# A Nanobody on a Helical Face of a Bacterial Regulator

## The surface under the binder

The binder covers a mostly helical surface. Target residues Gln21, Phe24, Ser25 and Leu26 line one part of it, and Leu47, Pro49, Met50, Val53 and Val54 line another. Gly16, Leu17, Gly27 and Lys56 contribute from loops. Much of this surface is greasy, with polar groups and a positive charge at Lys56. The target is a putative transcriptional regulator from bacteria, and the binder is a nanobody. Both are numbered sequentially along the chains shown.

Target sequence: MKSFGDRLREARKAAGLTQEQLGFSLGVTKSSISAWENDRETPSFRLLPMLRVVLKRSLDDLVCGHVPSARLQEASPDYALQARDPHEQALLTRYRNMPARRREAVLELLKPDKG

Starting binder sequence: EVQLVESGGGLVQTGGSLRLSCTASGSISSFLVMGWYRQVPGTQYELVAGIAIDGIILYEDSVKGRFTISRDNAKNTLYLQMNSLKPEDTGMYYCAGLHRRTKPISWGQGTQVTVSS

Co-folded model of the target and the binder:
Amino acid sequence: MKSFGDRLREARKAAGLTQEQLGFSLGVTKSSISAWENDRETPSFRLLPMLRVVLKRSLDDLVCGHVPSARLQEASPDYALQARDPHEQALLTRYRNMPARRREAVLELLKPDKG
Amino acid sequence: EVQLVESGGGLVQTGGSLRLSCTASGSISSFLVMGWYRQVPGTQYELVAGIAIDGIILYEDSVKGRFTISRDNAKNTLYLQMNSLKPEDTGMYYCAGLHRRTKPISWGQGTQVTVSS
């Protein structure tokens, strides 16, 4: 996974901005941008709202390094497969441990009514 | 080229108010970010307040709560309302705007604000 500094540099270049221009937008120096891009420092939280607008990138991408293939590639099945609570985690675990015949039966049971 | 012209500067007593205006020769909605910058002679510019195209605002800590940035897209004008002025607010105030890509930042000529004790 790329570092925050790497993601920041890539986002800045994709936006067509110099370090000086990005610094202008945030009220910081070119040196501060360079320090962030080289992983020597991180921006303060108060700058993040402006940063996301200027770079046209989500904070999930910039800060967390999360490029959800589910979200970026579509409302993808990958996101739908992420278990969010203990009951969902248990359900997914049990499903994965089932033989294929039983998996198909579970999927058939869960089909929505056509109404 | 979009030109920026500031007005509204002047001499004011401590605790007073001023309203700066920045009128653009073209649409200010073409800027990704516009802002007010100030310079004490012999120093670097410092951001006073910035406003992004989507309305996100950033203030320098020393002016937060005293200054208000706003814009009127129909009039192509950016404003800075400065209240509770202090002598340390004295300086040349510039309107500036960031375009997309590697275009130079557009700068106004500046308007002087002087706060006397």
């Amino acid at each position: 996974m790329k570092s925050f500094g790497d993601r920041l540099r890539e986002a800045r270049k994709a936006a067509g901005l110099t370090q000086e221009q990005l610094g202008f937008s945030l009220g910081v120096t070119k040196s501060s941008i360079s320090a962030w891009e080289n992983d020597r420092e991180t921006p303060s939280f108060r700058l993040l709202p402006m940063l996301r607008v200027v770079l046209k990138r989500s904070l999930d991408d910039l800060v967390c390094g999360h490029v959800p293939s589910a979200r970026l590639q579509e409302a993808s099945p990958d996101y739908a497969l992420q278990a969010r609570d203990p009951h969902e985690q248990a359900l997914l675990t049990r499903y994965r441990n089932m033989p294929a015949r039983r998996r198909e039966a579970v999927l058939e049971l869960l089909k929505p009514d056509k109404g | 080229e979009v030109q920026l012209v500031e007005s509204g500067g002047g001499l004011v007593q401590t605790g007073g108010s001023l309203r700066l205006s920045c009128t653009a020769s073209g649409s200010i909605s073409s800027f990704l970010v516009m802002g007010w910058y100030r310079q004490v002679p012999g120093t670097q510019y410092e951001l006073v307040a910035g406003i992004a195209i989507d309305g996100i605002i950033l203030y320098e800590d020393s002016v937060k709560g005293r200054f208000t940035i706003s814009r009127d897209n129909a009039k192509n004008t950016l404003y800075l309302q400065m209240n509770s002025l202090k002598p340390e607010d004295t300086g040349m105030y510039y309107c500036a705007g960031l375009h997309r890509r590697t275009k130079p930042i557009s700068w106004g000529q500046g308007t002087q604000v002087t706060v006397s004790s």

The structures are computer models, and each effect on binding is likewise a computed judgment, drawn from how a structure prediction model rates the interface; nothing here is measured. The starting binder is the first template. A variant replaces the template only if its predicted binding is stronger.

## Leu26, Leu47 and the Phe24 side

It is the Ala52 to Val, Leu58 to Pro variant whose binding is assessed first, and that binding is predicted to be far weaker than the template's. In the template, the binder's Ala52 rests on the target's Met50 and Val53, and its Leu58 on Leu26 and Leu47. The model cannot place the variant reliably, so its new contacts are unreadable. Proline's smaller side chain probably covers the two target leucines less well, though Val52 may share the blame.

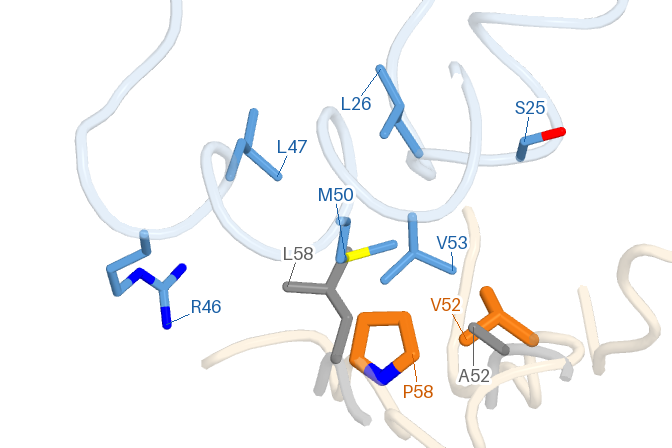
Ala52 to Val and Leu58 to Pro near target residues Leu26, Leu47, Met50 and Val53, with the old side chains gray, the new ones orange and the target's residues blue. The close-ups each come from a single predicted structure, whose polar contacts are dashed; the text follows the consensus of the predictions, so the two can differ.

In the Leu58 to Gln, Gly97 to Tyr variant, the bond with the target is predicted to be far weaker than in the template. Gln58 makes a side-chain hydrogen bond to the backbone of the target's Leu26 and touches Met50, but gives up Leu58's greasy contacts with Leu26 and Leu47. That polar-for-greasy trade is a likely cost. Residue 97 only grazes Phe24, before and after.

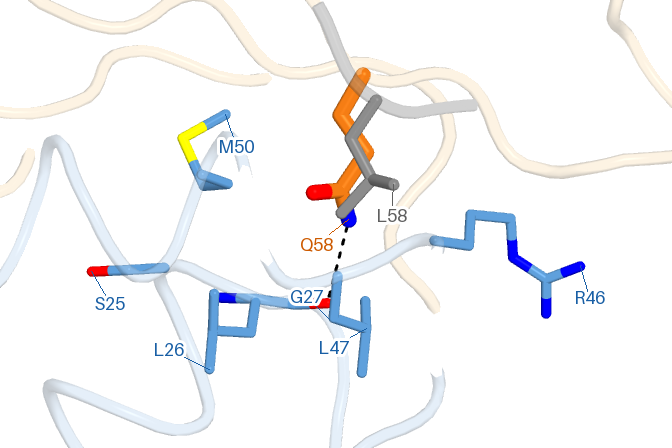
Leu58 to Gln beside target residues Leu26, Leu47 and Met50.

Calculations indicate that Ala52 to Val, Leu98 to Phe and Thr102 to Ile together strongly disfavor complex formation. The template's Leu98 lies against the target's Leu17, Gln21 and Phe24, while Thr102 shares a backbone-to-backbone hydrogen bond with Gly16. No trustworthy pose emerges for the variant. Phenylalanine may be too bulky for leucine's place, but the three mutations cannot be separated.

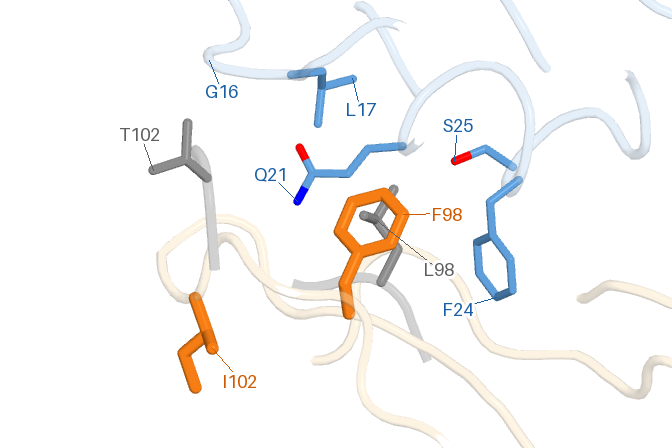
Leu98 to Phe and Thr102 to Ile near target residues Gly16, Leu17, Gln21 and Phe24.

## Val53 and the loop beside Gly16

The Asp54 to Phe, Arg101 to Asp variant is expected to lose affinity for the target, by a clear margin. The binder's Asp54 sits against the target's Val53, whereas Arg101 just brushes Ala15, Gly16, Leu17 and Gln21. Neither replacement holds a lasting contact. Phenylalanine is much larger than aspartate and perhaps does not fit in its place.

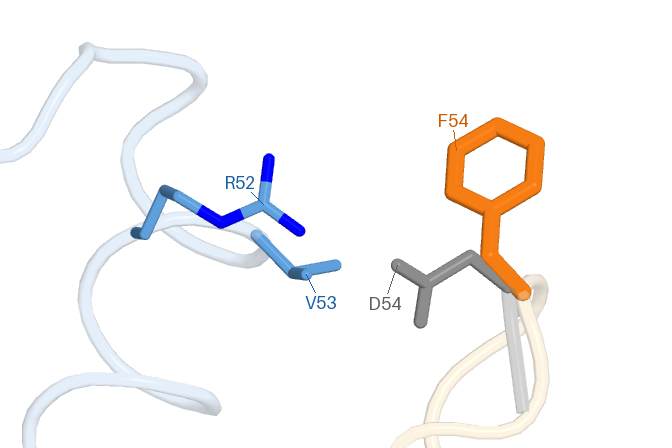
Asp54 to Phe near target residues Arg52 and Val53.

The Asp54 to Trp, Arg101 to Leu variant engages the target far less strongly than the template does, according to the prediction. Again, both replacements lack a lasting contact, and the link from residue 54 to the target's Val53 disappears. Tryptophan is bulkier still, so size remains a plausible objection, although the change at 101 is never tested alone.

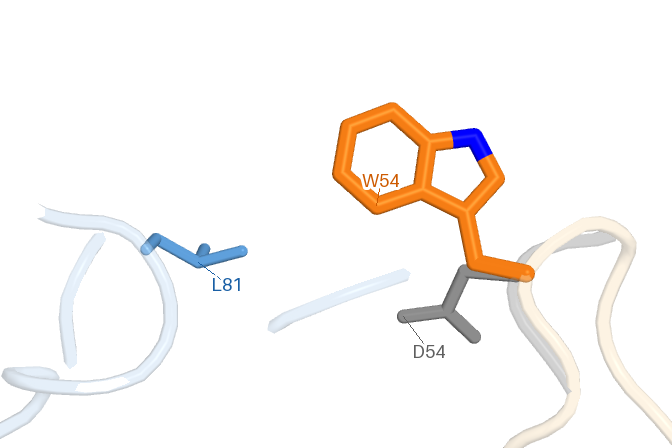
Asp54 to Trp, with the old binder laid onto the new pose and target residue Leu81 drawn.

## CDR1 and the Phe24 face

It is the Val33 to Ile, Leu58 to Phe variant whose binding is assessed here, and that binding is predicted to be far weaker than the template's. The binder's Val33 touches the target's Ser25, and Leu58 covers Leu26 and Leu47. The model finds no dependable placement for the variant. Both new side chains are larger, so crowding is possible, but neither is isolated.

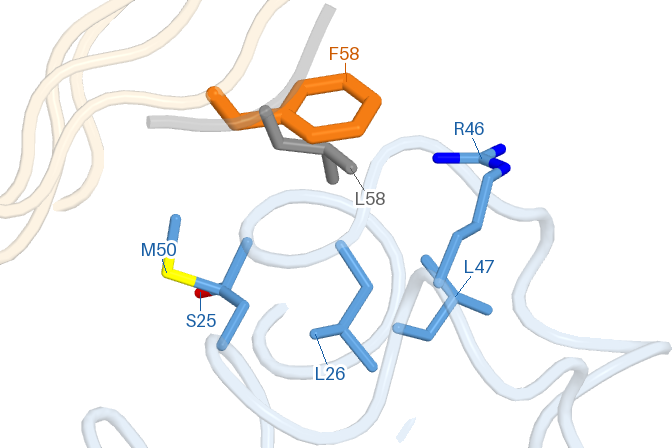
Leu58 to Phe near target residues Ser25, Leu26, Leu47 and Met50.

In the Leu32 to Pro, Gly97 to Thr variant, the bond with the target is predicted to be far weaker than in the template. The binder's Leu32 rests on the target's Val54; Pro32 merely skims Val53, and Thr97 has no lasting contact. Elsewhere, Val33 gains Met50, but Asp54 loses Val53 and Leu98 loses Phe24. Proline's smaller greasy surface may contribute to the loss.

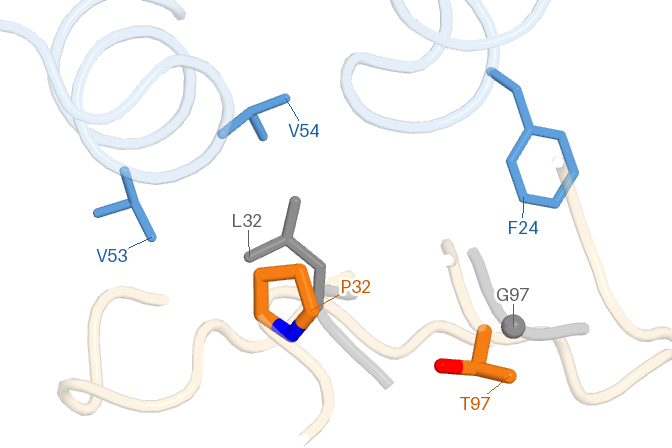
Leu32 to Pro and Gly97 to Thr near target residues Phe24, Val53 and Val54.

Calculations indicate that Leu98 to Gln, Thr102 to Leu and Ile105 to Ser together strongly disfavor complex formation. In the template, the binder's Leu98 and Ile105 both lie on the target's Gln21 and Phe24, with Leu98 also reaching Leu17. The variant has no reliable pose. Replacing two greasy side chains with polar ones probably weakens the cover over Phe24, though Leu102 may matter too.

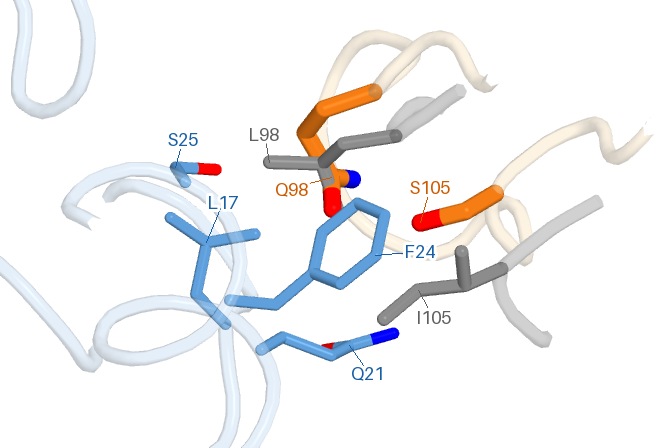
Leu98 to Gln and Ile105 to Ser near target residues Leu17, Gln21 and Phe24.

## Pro49, Met50 and Lys56

The Ile56 to Val, Arg100 to Gly variant is expected to keep about the affinity of the template, which therefore stays unchanged. Val56 still contacts the target's Pro49 and Val53 but no longer Met50. Gly100 grazes Leu17 and removes an arginine that sat near the like-charged Lys56. Relief from that repulsion may offset the lost Met50 contact.

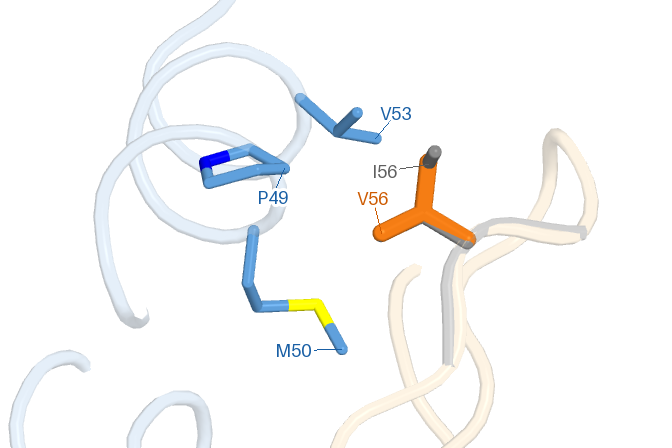
Ile56 to Val near target residues Pro49, Met50 and Val53.

The Ser29 to Leu, Pro104 to Ala variant engages the target more strongly than the template does, according to the prediction. Leu29 and Ala104 are carried forward together into the new template. Neither position has a lasting target contact before or after, and the binder's Ile56 even loses its contact with the target's Met50. The contacts do not explain the gain.

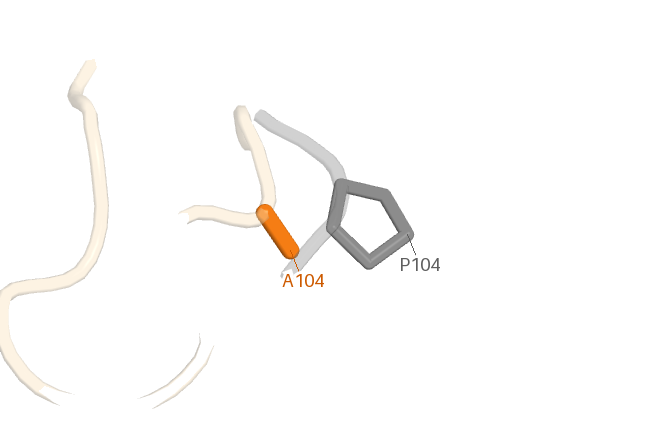
Pro104 to Ala, with no target residue close enough to be drawn.

It is the Ile51 to Met, Ile56 to Met, Leu98 to Ile variant whose binding is assessed here, and that binding is predicted to be about on par with the template's, which stays in place. Met56 keeps the target's Pro49 and Val53 and adds Met50, while Ile98 retains Gln21 and Phe24. Met51 loses a faint touch on Met50, and Val33 loses Ser25. Similar greasy character at 56 and 98 may explain why so little changes.

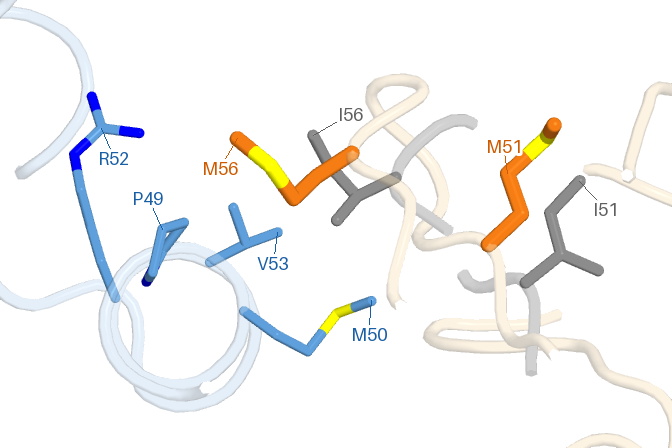
Ile51 to Met and Ile56 to Met near target residues Pro49, Met50 and Val53.

## The CDR2 patch from Leu26 to Val53

In the Leu32 to Asn, Asp54 to Phe, Leu58 to Trp variant, the bond with the target is predicted to be far weaker than in the template. The template's Leu32 lies on the target's Val54, Asp54 on Val53, and Leu58 on Leu26 and Leu47. No credible pose shows what replaces these contacts. The mutations put a polar group and two large rings in their place, a probable mismatch that cannot be divided among them.

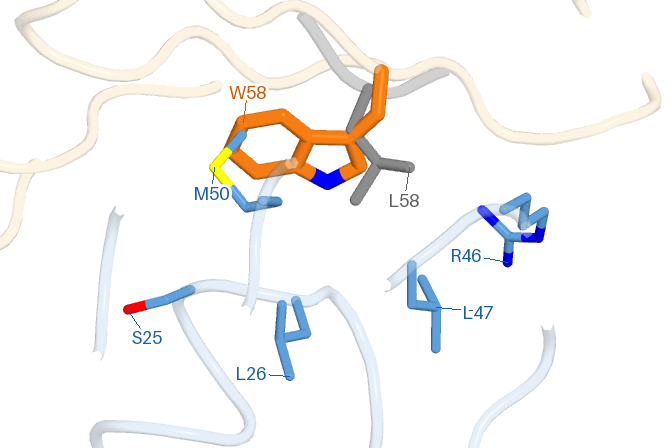
Leu58 to Trp, with the variant laid onto the earlier design's pose, near target residues Leu26, Leu47 and Met50.

Calculations indicate that Leu32 to Tyr, Ile56 to Phe and Gly97 to Ser together disfavor complex formation, a plain loss. Tyr32 gains a hydrogen bond to the target's Lys56 and lies against it, but gives up Val54. Phe56 keeps Pro49 and exchanges Val53 for Met50, while Ser97 still only skims Phe24. The loss of greasy contact with Val53 and Val54 may outweigh the new bond.

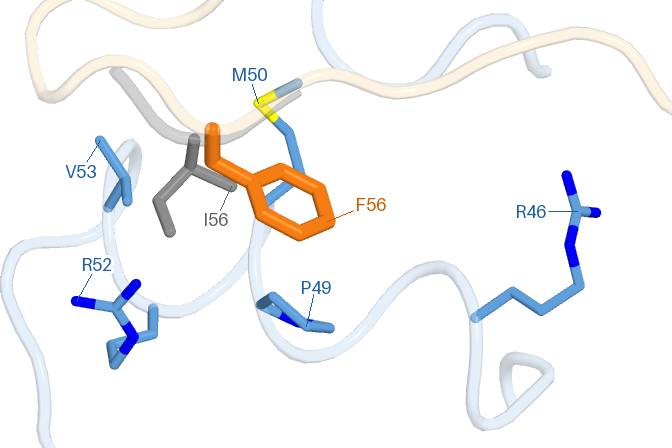
Ile56 to Phe near target residues Pro49, Met50 and Val53.

The Asp54 to Val, Ile56 to Pro, Leu58 to Met variant is expected to lose affinity for the target, again plainly. Val54 keeps the target's Val53, and Pro56 touches Pro49, Met50 and Val53. Met58 holds Leu26 but trades Leu47 for Met50, and the binder's Ala52 loses Val53. Less greasy cover on Leu47 is one possible cause.

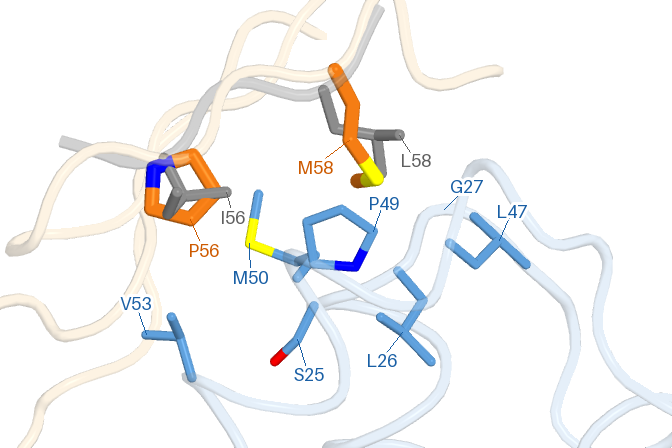
Ile56 to Pro and Leu58 to Met near target residues Leu26, Leu47, Pro49, Met50 and Val53.

The Ile53 to Arg, Asp54 to Glu, Ile56 to Val variant engages the target more strongly than the template does, according to the prediction. All three mutations join Leu29 and Ala104 in the new template. Glu54 keeps the acidic charge and the contact with the target's Val53; Val56 holds Pro49 and Val53 and adds Met50. Arg53 has no lasting contact, and Ala52 loses Val53. The added Met50 contact may help, but the share of each mutation is unknown.

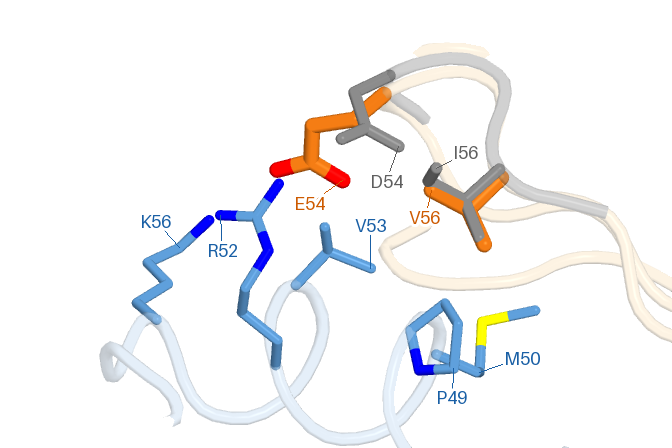
Asp54 to Glu and Ile56 to Val near target residues Pro49, Met50 and Val53.

## Lys56 and Phe24

It is the Leu32 to Asp, Leu98 to Ser, Ile105 to Leu variant whose binding is assessed here, and that binding is predicted to be far weaker than the template's. In this template, the binder's Leu32 only grazes the target's Leu17, Val54 and Lys56; Asp32 grazes Lys56 alone, despite its opposite charge. Ser98 keeps Phe24 but loses Gln21, while Leu105 stays on Phe24. Serine's small, polar side chain probably covers this greasy site poorly.

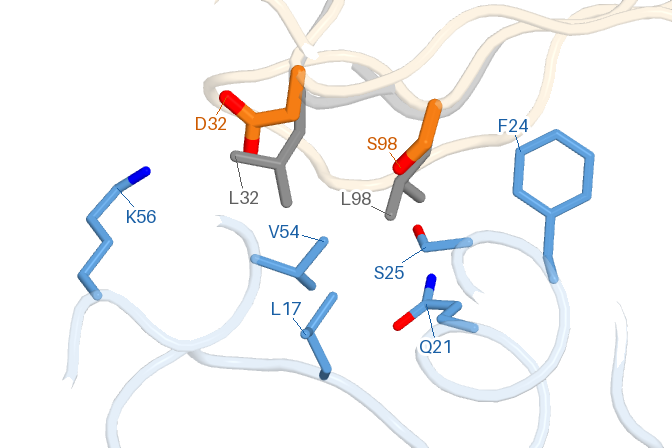
Leu32 to Asp and Leu98 to Ser near target residues Gln21, Phe24, Val54 and Lys56.

The last template is therefore the best design overall, with a predicted interface far stronger than the starting binder's. It carries Leu29, Arg53, Glu54, Val56 and Ala104.

Final binder sequence: EVQLVESGGGLVQTGGSLRLSCTASGSILSFLVMGWYRQVPGTQYELVAGIAREGVILYEDSVKGRFTISRDNAKNTLYLQMNSLKPEDTGMYYCAGLHRRTKAISWGQGTQVTVSS

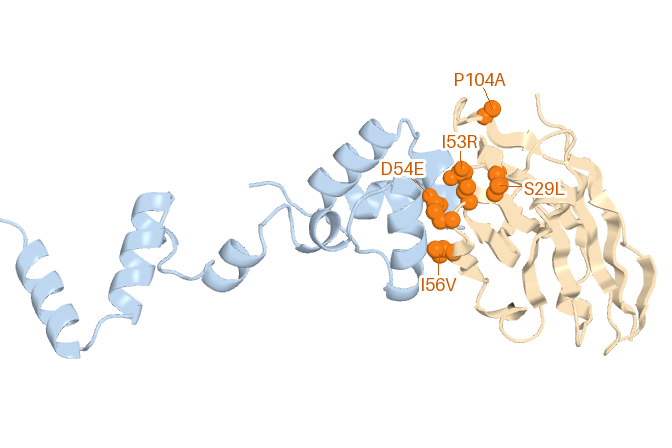
The whole final complex, with the target pale blue, the binder pale orange and the side chains that differ from the start shown as orange spheres.

## What this target wants from a binder

The predictions favor a greasy cover over the target's Phe24, supplied in the final design by Tyr37, Ala96, Leu98, Ile105 and Trp107. At 98, leucine serves well and isoleucine appears tolerated; phenylalanine, glutamine and serine occur only in much weaker variants. Lys103 adds a backbone hydrogen bond to Gln21.

In CDR2, position 58 favors leucine against Leu26 and Leu47: proline, glutamine, phenylalanine, tryptophan and methionine all accompany losses. Position 56 suits valine, isoleucine or methionine near Pro49, Met50 and Val53, whereas phenylalanine and proline appear in weaker variants. At 54, the predictions favor a compact acidic residue beside Val53 and advise against large aromatic rings.

Leucine is also the safer choice at 32, since proline, asparagine, tyrosine and aspartate all coincide with weaker predictions. These cautions remain provisional because every variant combines mutations. The gains that include positions 29, 53 and 104, which lack lasting target contacts, also show that the contacts alone do not account for everything the model favors.